# Side-chain replacements in a minibinder against CmpR

The target was the HTH-type transcriptional activator CmpR from Bacillales.

Target sequence: MIQNLELYRVFYWTAKELNLSRAAERLYITQPSVSHAIKQLETELGVALFHRGSKGVKLTEEGRLLMDQVDKAFRSIETAERHIAERHQLMRGELRLGSSDSLCKYYLLPHLGRFCSEHPRLRIDVAHGTTPEIIRLIKEDRIDFGIVRLPVDDPALVVMETIEVQDRFVAGPRFFHLAEEALPLAELAAHPLILFTKTSSSRQFIENFARSHGVLLEPEIELASVDLLIEFAKAGLGVSFVTRQFVQNELDAGKLREIRLDEPIPSRKIGVAFLKNRLLSSATKVFIRQYLGVTGLK

Starting minibinder sequence: SVEEETGYSEDEMRRKFAEFFRDFLADVERRGLGMSAKELKQLLLQHAERLAQKYGIGLTPEELLKLFIKVMSR

A model of the two together, with the target as the first chain:
């Protein structure tokens, strides 16, 4: 049972700073007071939470366990305080979300731009990562929700669809002859391919598709930036695999053409994911419902 | 690290790589559609060589191109 919450606050800042003097500065108390509070907490718990080595202060195993939980507890309190403030005022505070680079730039940015202009006091914090990283951040309360390519099958999450997209092969003028008629995937795979790195959802999707048709994809160039995938394709260095909707301007301008396959590539869905049973802020609910157009969010 | 290999910080190299790639794309545009994939790859390596010479970087064009992809893909 918590007897003195301030001891945990002192512990938190000491664990963040790993330096007693800097923790004292953050807390507006003296270093001896920080040291005393830590010793008192360690006595109450019956374990050491820090050890002091030749190179400063470090967490013990028990200290790391405690820090993981204390961090989550303080984040939960801060989240509740934000929700309370938002119910009584114009939307202020913070929208925390996670997304891949391409989804952020090409799907989210127009919606975020409109949202920010209509809610100028709101801060937006975007974490970038792979789908597993985004799921981890959601579970750790580092972000409020994630924008991910589906499917995502995790019993701790609510996952709701937003839009459907088509991932397709595209290339610049050097390869336009491949775009005149549909061709087998195996024939396309013999040309220079430009693909995302193996950790991306898009890369895994097309590799699984190709494997199901007996084709091995061996890209000439691997990239982690959607902008480079597009620019390399435009320059004629190879055939890229991108979300068609995100290159519509290049397709309309004739800078890229889609290369169609005999084998139909399935459509994909983009969705929003958040932790089941977590209280969502008003800002989050408004963004998801009104800007992303998700129906059914309570 | 990028600094150990080049003598420049990652941020400095990112800017130099942006210049390098912009110059390459302008060169491709001037030359039109008459280049093969092999010729385009050679042109890209020529631009990498110029970048290395311009900034005194002790990497081969191939090594510098690998670094470009690594840095600009993050």
């Amino acid at each position: 049972m918590i007897q003195n919450l301030e001891l945990y606050r002192v512990f938190y800042w000491t664990a963040k700073e790993l330096n007693l003097s800097r923790a004292a500065e953050r807390l507006y108390i003296t270093q001896p007071s920080v040291s005393h509070a830590i010793k008192q907490l360690e006595t109450e718990l019956g374990v050491a939470l820090f050890h002091r080595g030749s190179k400063g202060v470090k967490l013990t195993e028990e200290g790391r366990l405690l820090m993981d939980q204390v961090d989550k507890a303080f984040r939960s309190i801060e989240t509740a305080e934000r929700h309370i403030a938002e119910r009584h005022q114009l939307m202020r505070g913070e929208l925390r979300l996670g997304s891949s680079d391409s989804l952020c730039k090409y799907y989210l940015l127009p919606h975020l731009g409109r949202f920010c202009s209509e809610h100028p006091r709101l801060r937006i914090d975007v974490a970038h990562g792979t789908t597993p990283e985004i799921i981890r951040l959601i579970k750790e309360d580092r972000i409020d929700f994630g924008i991910v390519r589906l499917p995502v099958d995790d019993p701790a999450l609510v996952v709701m669809e937003t839009i459907e997209v088509q991932d397709r092969f595209v290339a610049g003028p050097r390869f336009f002859h491949l775009a005149e008629e549909a061709l087998p995937l195996a024939e396309l795979a013999a040309h220079p391919l430009i693909l995302f790195t193996k950790t991306s959802s898009s890369r895994q999707f097309i590799e699984n598709f190709a494997r199901s048709h007996g084709v091995l994809l061996e890209p000439e160039i691997e990239l982690a930036s959607v902008d480079l995938l597009i620019e390399f394709a435009k320059a004629g260095l190879g055939v890229s695999f991108v979300t068609r909707q995100f290159v519509q301007n290049e397709l309309d301008a004739g800078k890229l053409r889609e290369i169609r396959l005999d084998e139909p590539i399935p459509s994909r869905k983009i969705g929003v994911a958040f932790l089941k049973n977590r209280l969502l802020s008003s800002a989050t609910k408004v963004f998801i419902r009104q800007y992303l157009g998700v129906t059914g969010l309570k | 690290s990028v600094e150990e290999e080049t003598g420049y910080s990652e941020d400095e190299m990112r800017r130099k790589f942006a210049e390098f790639f912009r110059d390459f794309l302008a060169d491709v545009e001037r030359r039109g559609l008459g280049m093969s994939a092999k010729e385009l790859k050679q042109l890209l390596l020529q631009h990498a060589e110029r970048l290395a010479q311009k900034y005194g970087i002790g990497l081969t064009p191939e090594e510098l191109l690998k670094l470009f992809i690594k840095v600009m893909s993050r």

All structures and outcomes described here were predicted by computation, and none was measured experimentally.

## Step 1. L40V + T60S

The double replacement L40V + T60S far outperformed the starting design in silico. In binder helix 3, Leu40 had rested against target Gly236, whereas the shorter, branched Val40 met target Arg174 and Leu237. Binder Phe24, Leu33 and Ala37 also gained contacts with target Ala235, Arg174 and Phe175, respectively, although binder Ser73 lost its hydrogen bond to the backbone of target Ala224.

Loop position 60 made no lasting target contact as threonine or serine. The smaller side chain at position 40 may therefore have let the binder settle closer, but neither replacement was tested alone. Both were carried forward into the parent, the best design so far.

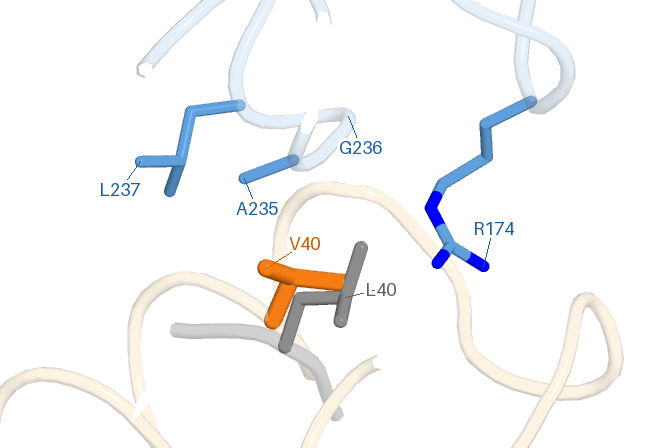
L40V, with the old side chain in gray, the new one in orange, and target Arg174, Ala235, Gly236 and Leu237 in blue. Throughout, dashed lines are the polar contacts of just the one model drawn; a bond that most other predictions lack is treated as absent in the text.

## Step 2. L44Y + S73Y

L44Y + S73Y was strongly disfavored by the calculation, and the parent was kept. In the parent, Leu44 of helix 3 grazed target Phe232 and Leu237, while Ser73 of helix 4 lay against target Ala224. The variant could not be placed reliably on the target, so its contacts were unknown. Two large aromatic rings may have demanded more room than the interface offered.

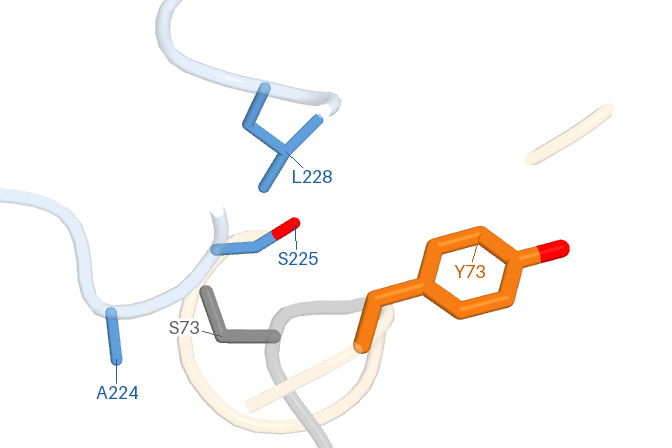
S73Y beside target Ala224, Ser225 and Leu228.

## Step 3. A37I + I69R

Predicted affinity was much lower with A37I + I69R, and the pair was discarded. Binder Ala37 in helix 3 had touched target Phe175, and binder Ile69 in helix 4 had touched target Leu223. No dependable complex emerged for the variant. Plausibly, isoleucine crowded a site suited to a methyl group, or arginine brought a charge against a nonpolar surface.

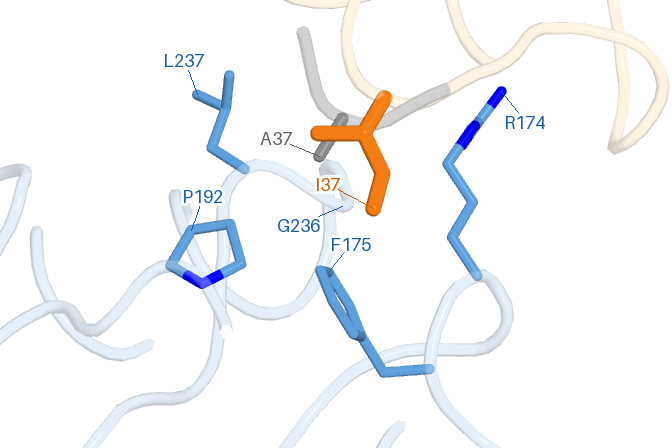
A37I with target Arg174, Phe175, Pro192, Gly236 and Leu237.

## Step 4. A37S + L44Y

The A37S + L44Y variant fell far below the parent in silico and was set aside. Binder Ser37 kept the contact with target Phe175 and added a hydrogen bond to the backbone of target Gly236. Binder Tyr44 engaged target Phe232 and Leu237 more fully than leucine had.

Elsewhere, however, binder Lys41 lost contact with target Leu237, and binder Phe68 with target Leu228. The local gains may have come at the price of shifting the rest of the interface.

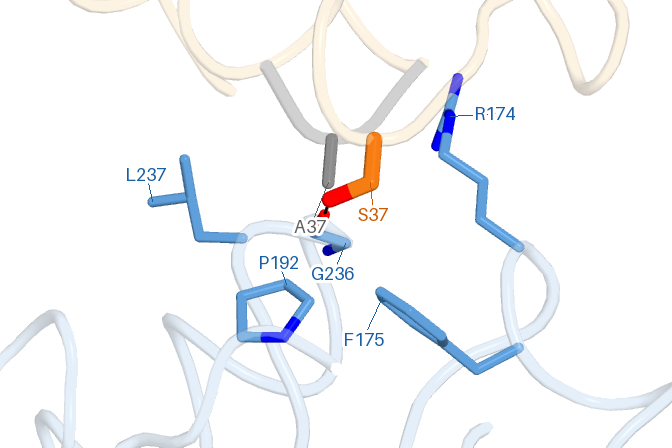
A37S among target Arg174, Phe175, Pro192, Gly236 and Leu237.

## Step 5. L44V + F68H

The calculation heavily disfavored L44V + F68H, leaving the parent in place. Phe68 in binder helix 4 had nestled against target Leu228 and Phe232, a hydrophobic patch well matched to a phenyl ring. Histidine is smaller and more polar, and valine shortened a side chain that had only just reached the target. Either could explain why the variant had no well-defined binding position.

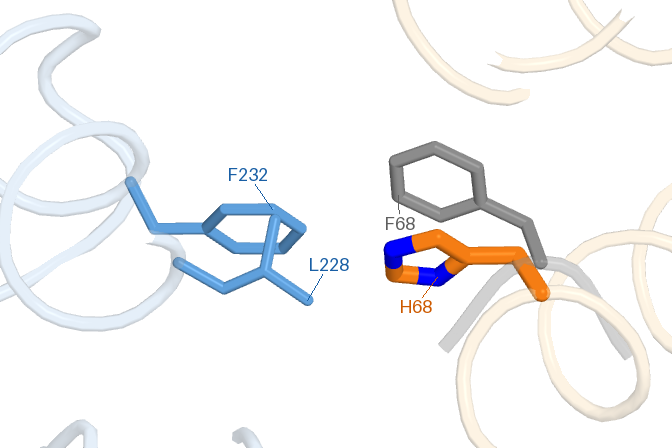
F68H near target Leu228 and Phe232, with the variant superimposed on the earlier design's pose.

## Step 6. L25P + L44D

With L25P + L44D, predicted affinity dropped sharply, and neither replacement was retained. Leu25 in binder helix 2 had brushed target Glu231 and Ala235, and binder Leu44 had lain at the edge of target Phe232 and Leu237. The modelled complex was too uncertain to assign new contacts. Proline may have disrupted the helix, while aspartate would be costly to shield from water beside nonpolar residues.

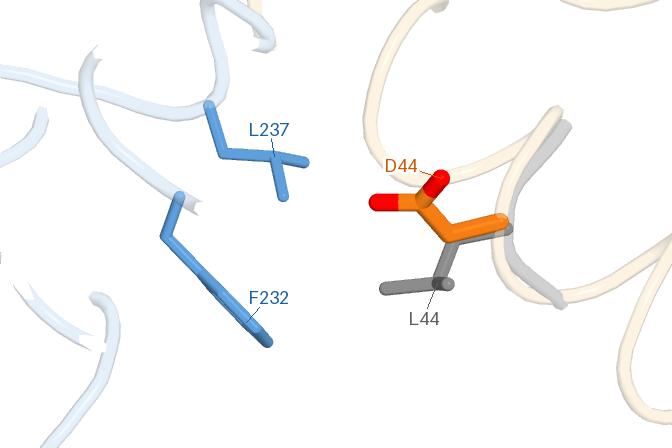
L44D near target Phe232 and Leu237, with the variant overlaid on the earlier design's pose.

## Step 7. M35S + K41Q

M35S + K41Q greatly underperformed in silico, so the parent stood. The backbone of binder loop residue Met35 had hydrogen-bonded to target Arg174. Lys41 in binder helix 3 had formed a salt bridge with target Glu220 and leaned on target Leu237. No reliable arrangement was found for the variant. Neutral glutamine cannot form a salt bridge, which suggested one cause, although serine might also have altered the loop.

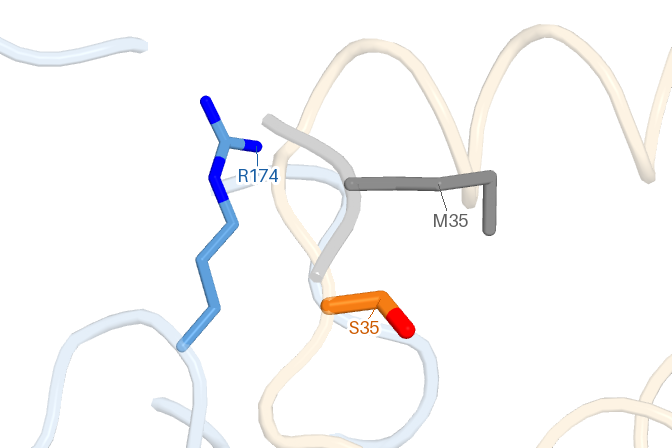
M35S beside target Arg174.

## Step 8. L33V + I69L

The pair L33V + I69L gave a much lower predicted affinity and was dropped. In the binder loop, Leu33 had spanned target Pro173 and Arg174, but Val33 reached only Pro173. Binder Leu69 retained target Leu223 and added Phe232. Binder Val28 also gained target Ala235, while binder Phe68 lost target Leu228. As in step 4, new contacts apparently failed to compensate for disturbed ones, even though both replacements were chemically conservative.

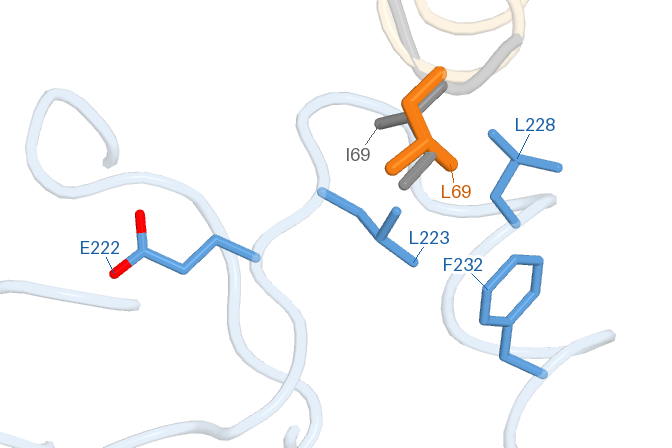
I69L with target Glu222, Leu223, Leu228 and Phe232.

## Step 9. L33Y + K41W

L33Y + K41W was disfavored by a wide computed margin, and the parent was retained. Binder Tyr33 touched target Pro173 but no longer Arg174. Binder Trp41 preserved the contact with target Leu237 but gave up the salt bridge to Glu220. Binder Phe24 and Ala37 also parted from target Leu237 and Phe175, respectively, suggesting that the bulky rings disturbed the surrounding fit.

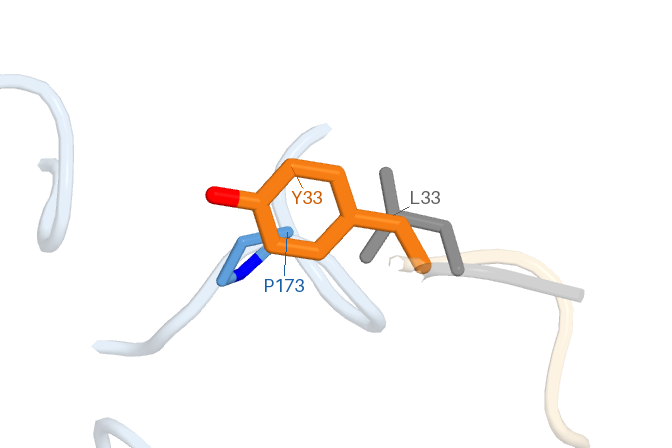
L33Y beside target Pro173, with the old binder superimposed on the new pose.

## Step 10. R22K + E62Q

Predicted affinity was essentially unchanged by R22K + E62Q, and the parent stayed as it was. Neither binder position 22 in helix 2 nor position 62 in helix 4 made persistent target contact before or after, which probably explained the tolerance.

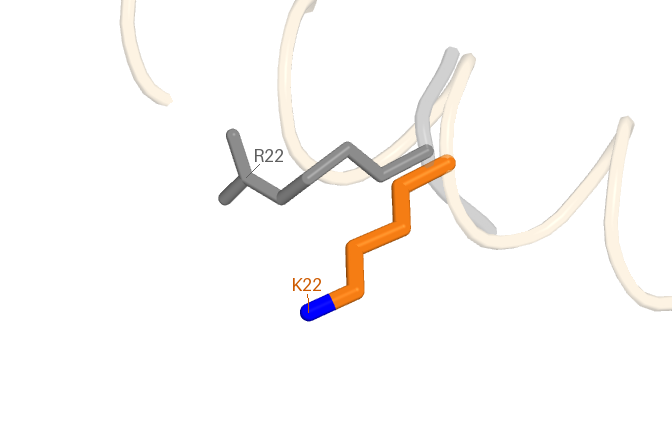
R22K, with no target residue near enough to be drawn.

## Step 11. V40Y + I69F

The variant carrying V40Y + I69F underperformed severely in silico and was not kept. Binder Val40 had fitted against target Arg174 and Leu237, and binder Ile69 against target Leu223. With aromatic rings at both positions, the binder's placement became uncertain. Crowding was a reasonable inference, consistent with the result for the smaller residue at position 40 in step 1.

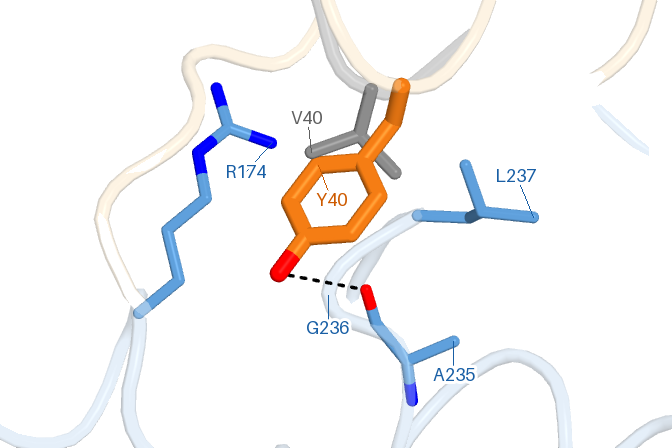
V40Y among target Arg174, Ala235, Gly236 and Leu237.

## Step 12. M35V + L44N

M35V + L44N lowered predicted affinity greatly, so both replacements were discarded. Binder Val35 preserved the backbone hydrogen bond to target Arg174, while polar Asn44 skimmed target Leu237 and no longer reached Phe232. Binder Phe24, Leu33 and Lys41 lost their respective contacts with target Ala235, Arg174 and Leu237. The pair thus seemed to loosen packing well beyond the replaced residues.

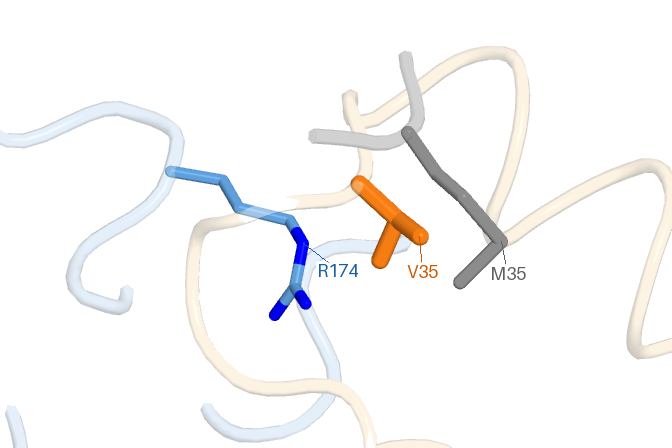
M35V next to target Arg174.

## Step 13. L33Q + G34D

L33Q + G34D was strongly disfavored by the calculation and was not carried forward. Binder Gln33 exchanged leucine's packing against target Pro173 and Arg174 for a hydrogen bond to the Arg174 backbone. Its loop neighbor Gly34 had lightly touched Arg174, but Asp34 made no stable target contact despite its complementary charge. Binder Lys41 also lost target Leu237. The hydrogen bond may have been a poor trade for nonpolar packing, or the loop may have needed glycine's flexibility.

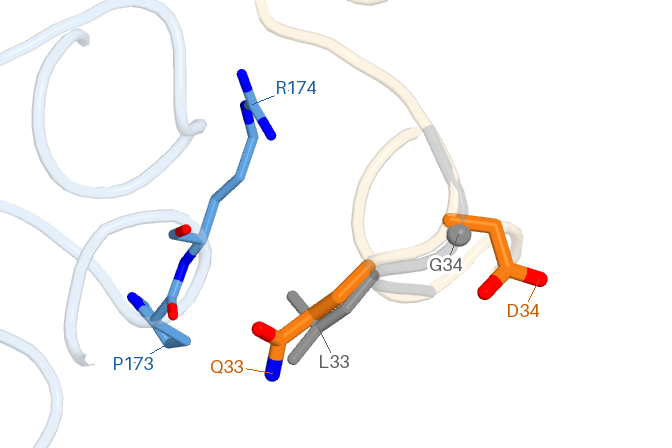
L33Q + G34D with target Pro173 and Arg174.

## Step 14. L25K + A48L

L25K + A48L outperformed the parent in silico, and both replacements were kept. Where binder Leu25 had only brushed target Glu231 and Ala235, Lys25 formed a salt bridge with Glu231. Position 48 in binder helix 3 had no sustained target contact as alanine or leucine. The new charge pair was the likelier explanation, although an effect of Leu48 on the binder's own fold could not be excluded.

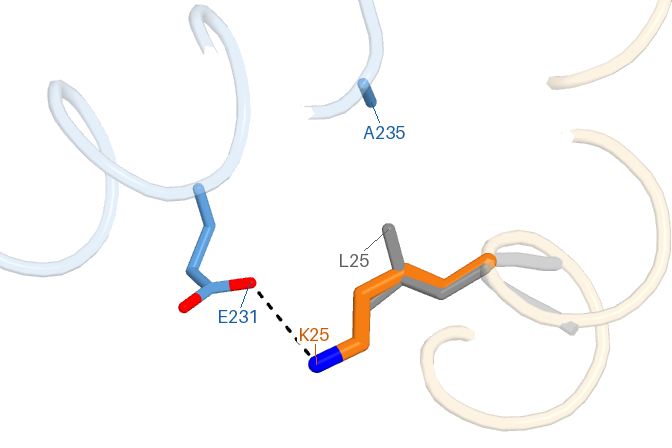
L25K beside target Glu231 and Ala235.

## The resulting design and what CmpR wants

The best design overall came from step 14. It carried L25K + L40V + A48L + T60S, had a confidently modelled interface, and far outperformed the starting design in silico.

Final sequence: SVEEETGYSEDEMRRKFAEFFRDFKADVERRGLGMSAKEVKQLLLQHLERLAQKYGIGLSPEELLKLFIKVMSR

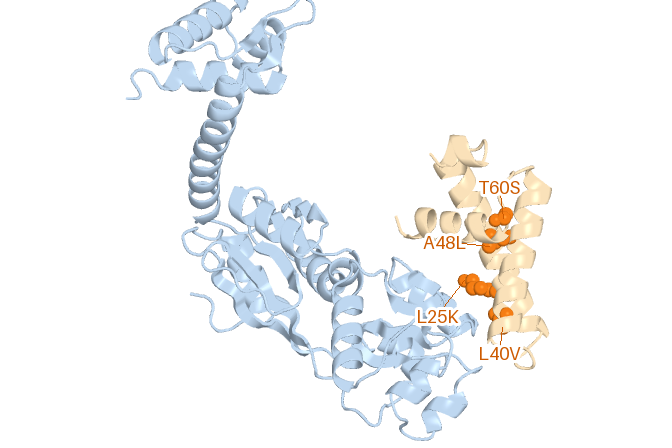
The whole final complex, with the target in pale blue, the binder in pale orange and the side chains that differ from the start as orange spheres.

The predictions favor a closely fitted nonpolar surface. Binder Phe21, Phe24, Phe68 and Ile69 together covered target Leu223, Leu228, Phe232, Ala235 and Leu237, with binder Leu44 also meeting Leu237. Near target Pro173, Arg174 and Phe175, the favored arrangement combined compact binder residues, Ala37 and Val40, with a loop that supplied Leu33 for packing and the backbones of Gly32 and Met35 for hydrogen bonds. Small binder Ser73 sat against target Ala224, and positive side chains at binder positions 25 and 41 complemented target Glu231 and Glu220.

Because replacements came in pairs, the preferences of single positions remain inferences. With that caution, the predictions argue against added bulk at binder positions 37, 40 and 73, polar residues at 68 and 69, proline in helix 2, and the loss of Leu33, Lys41 or Leu44. They favor new interactions that leave the existing packing intact.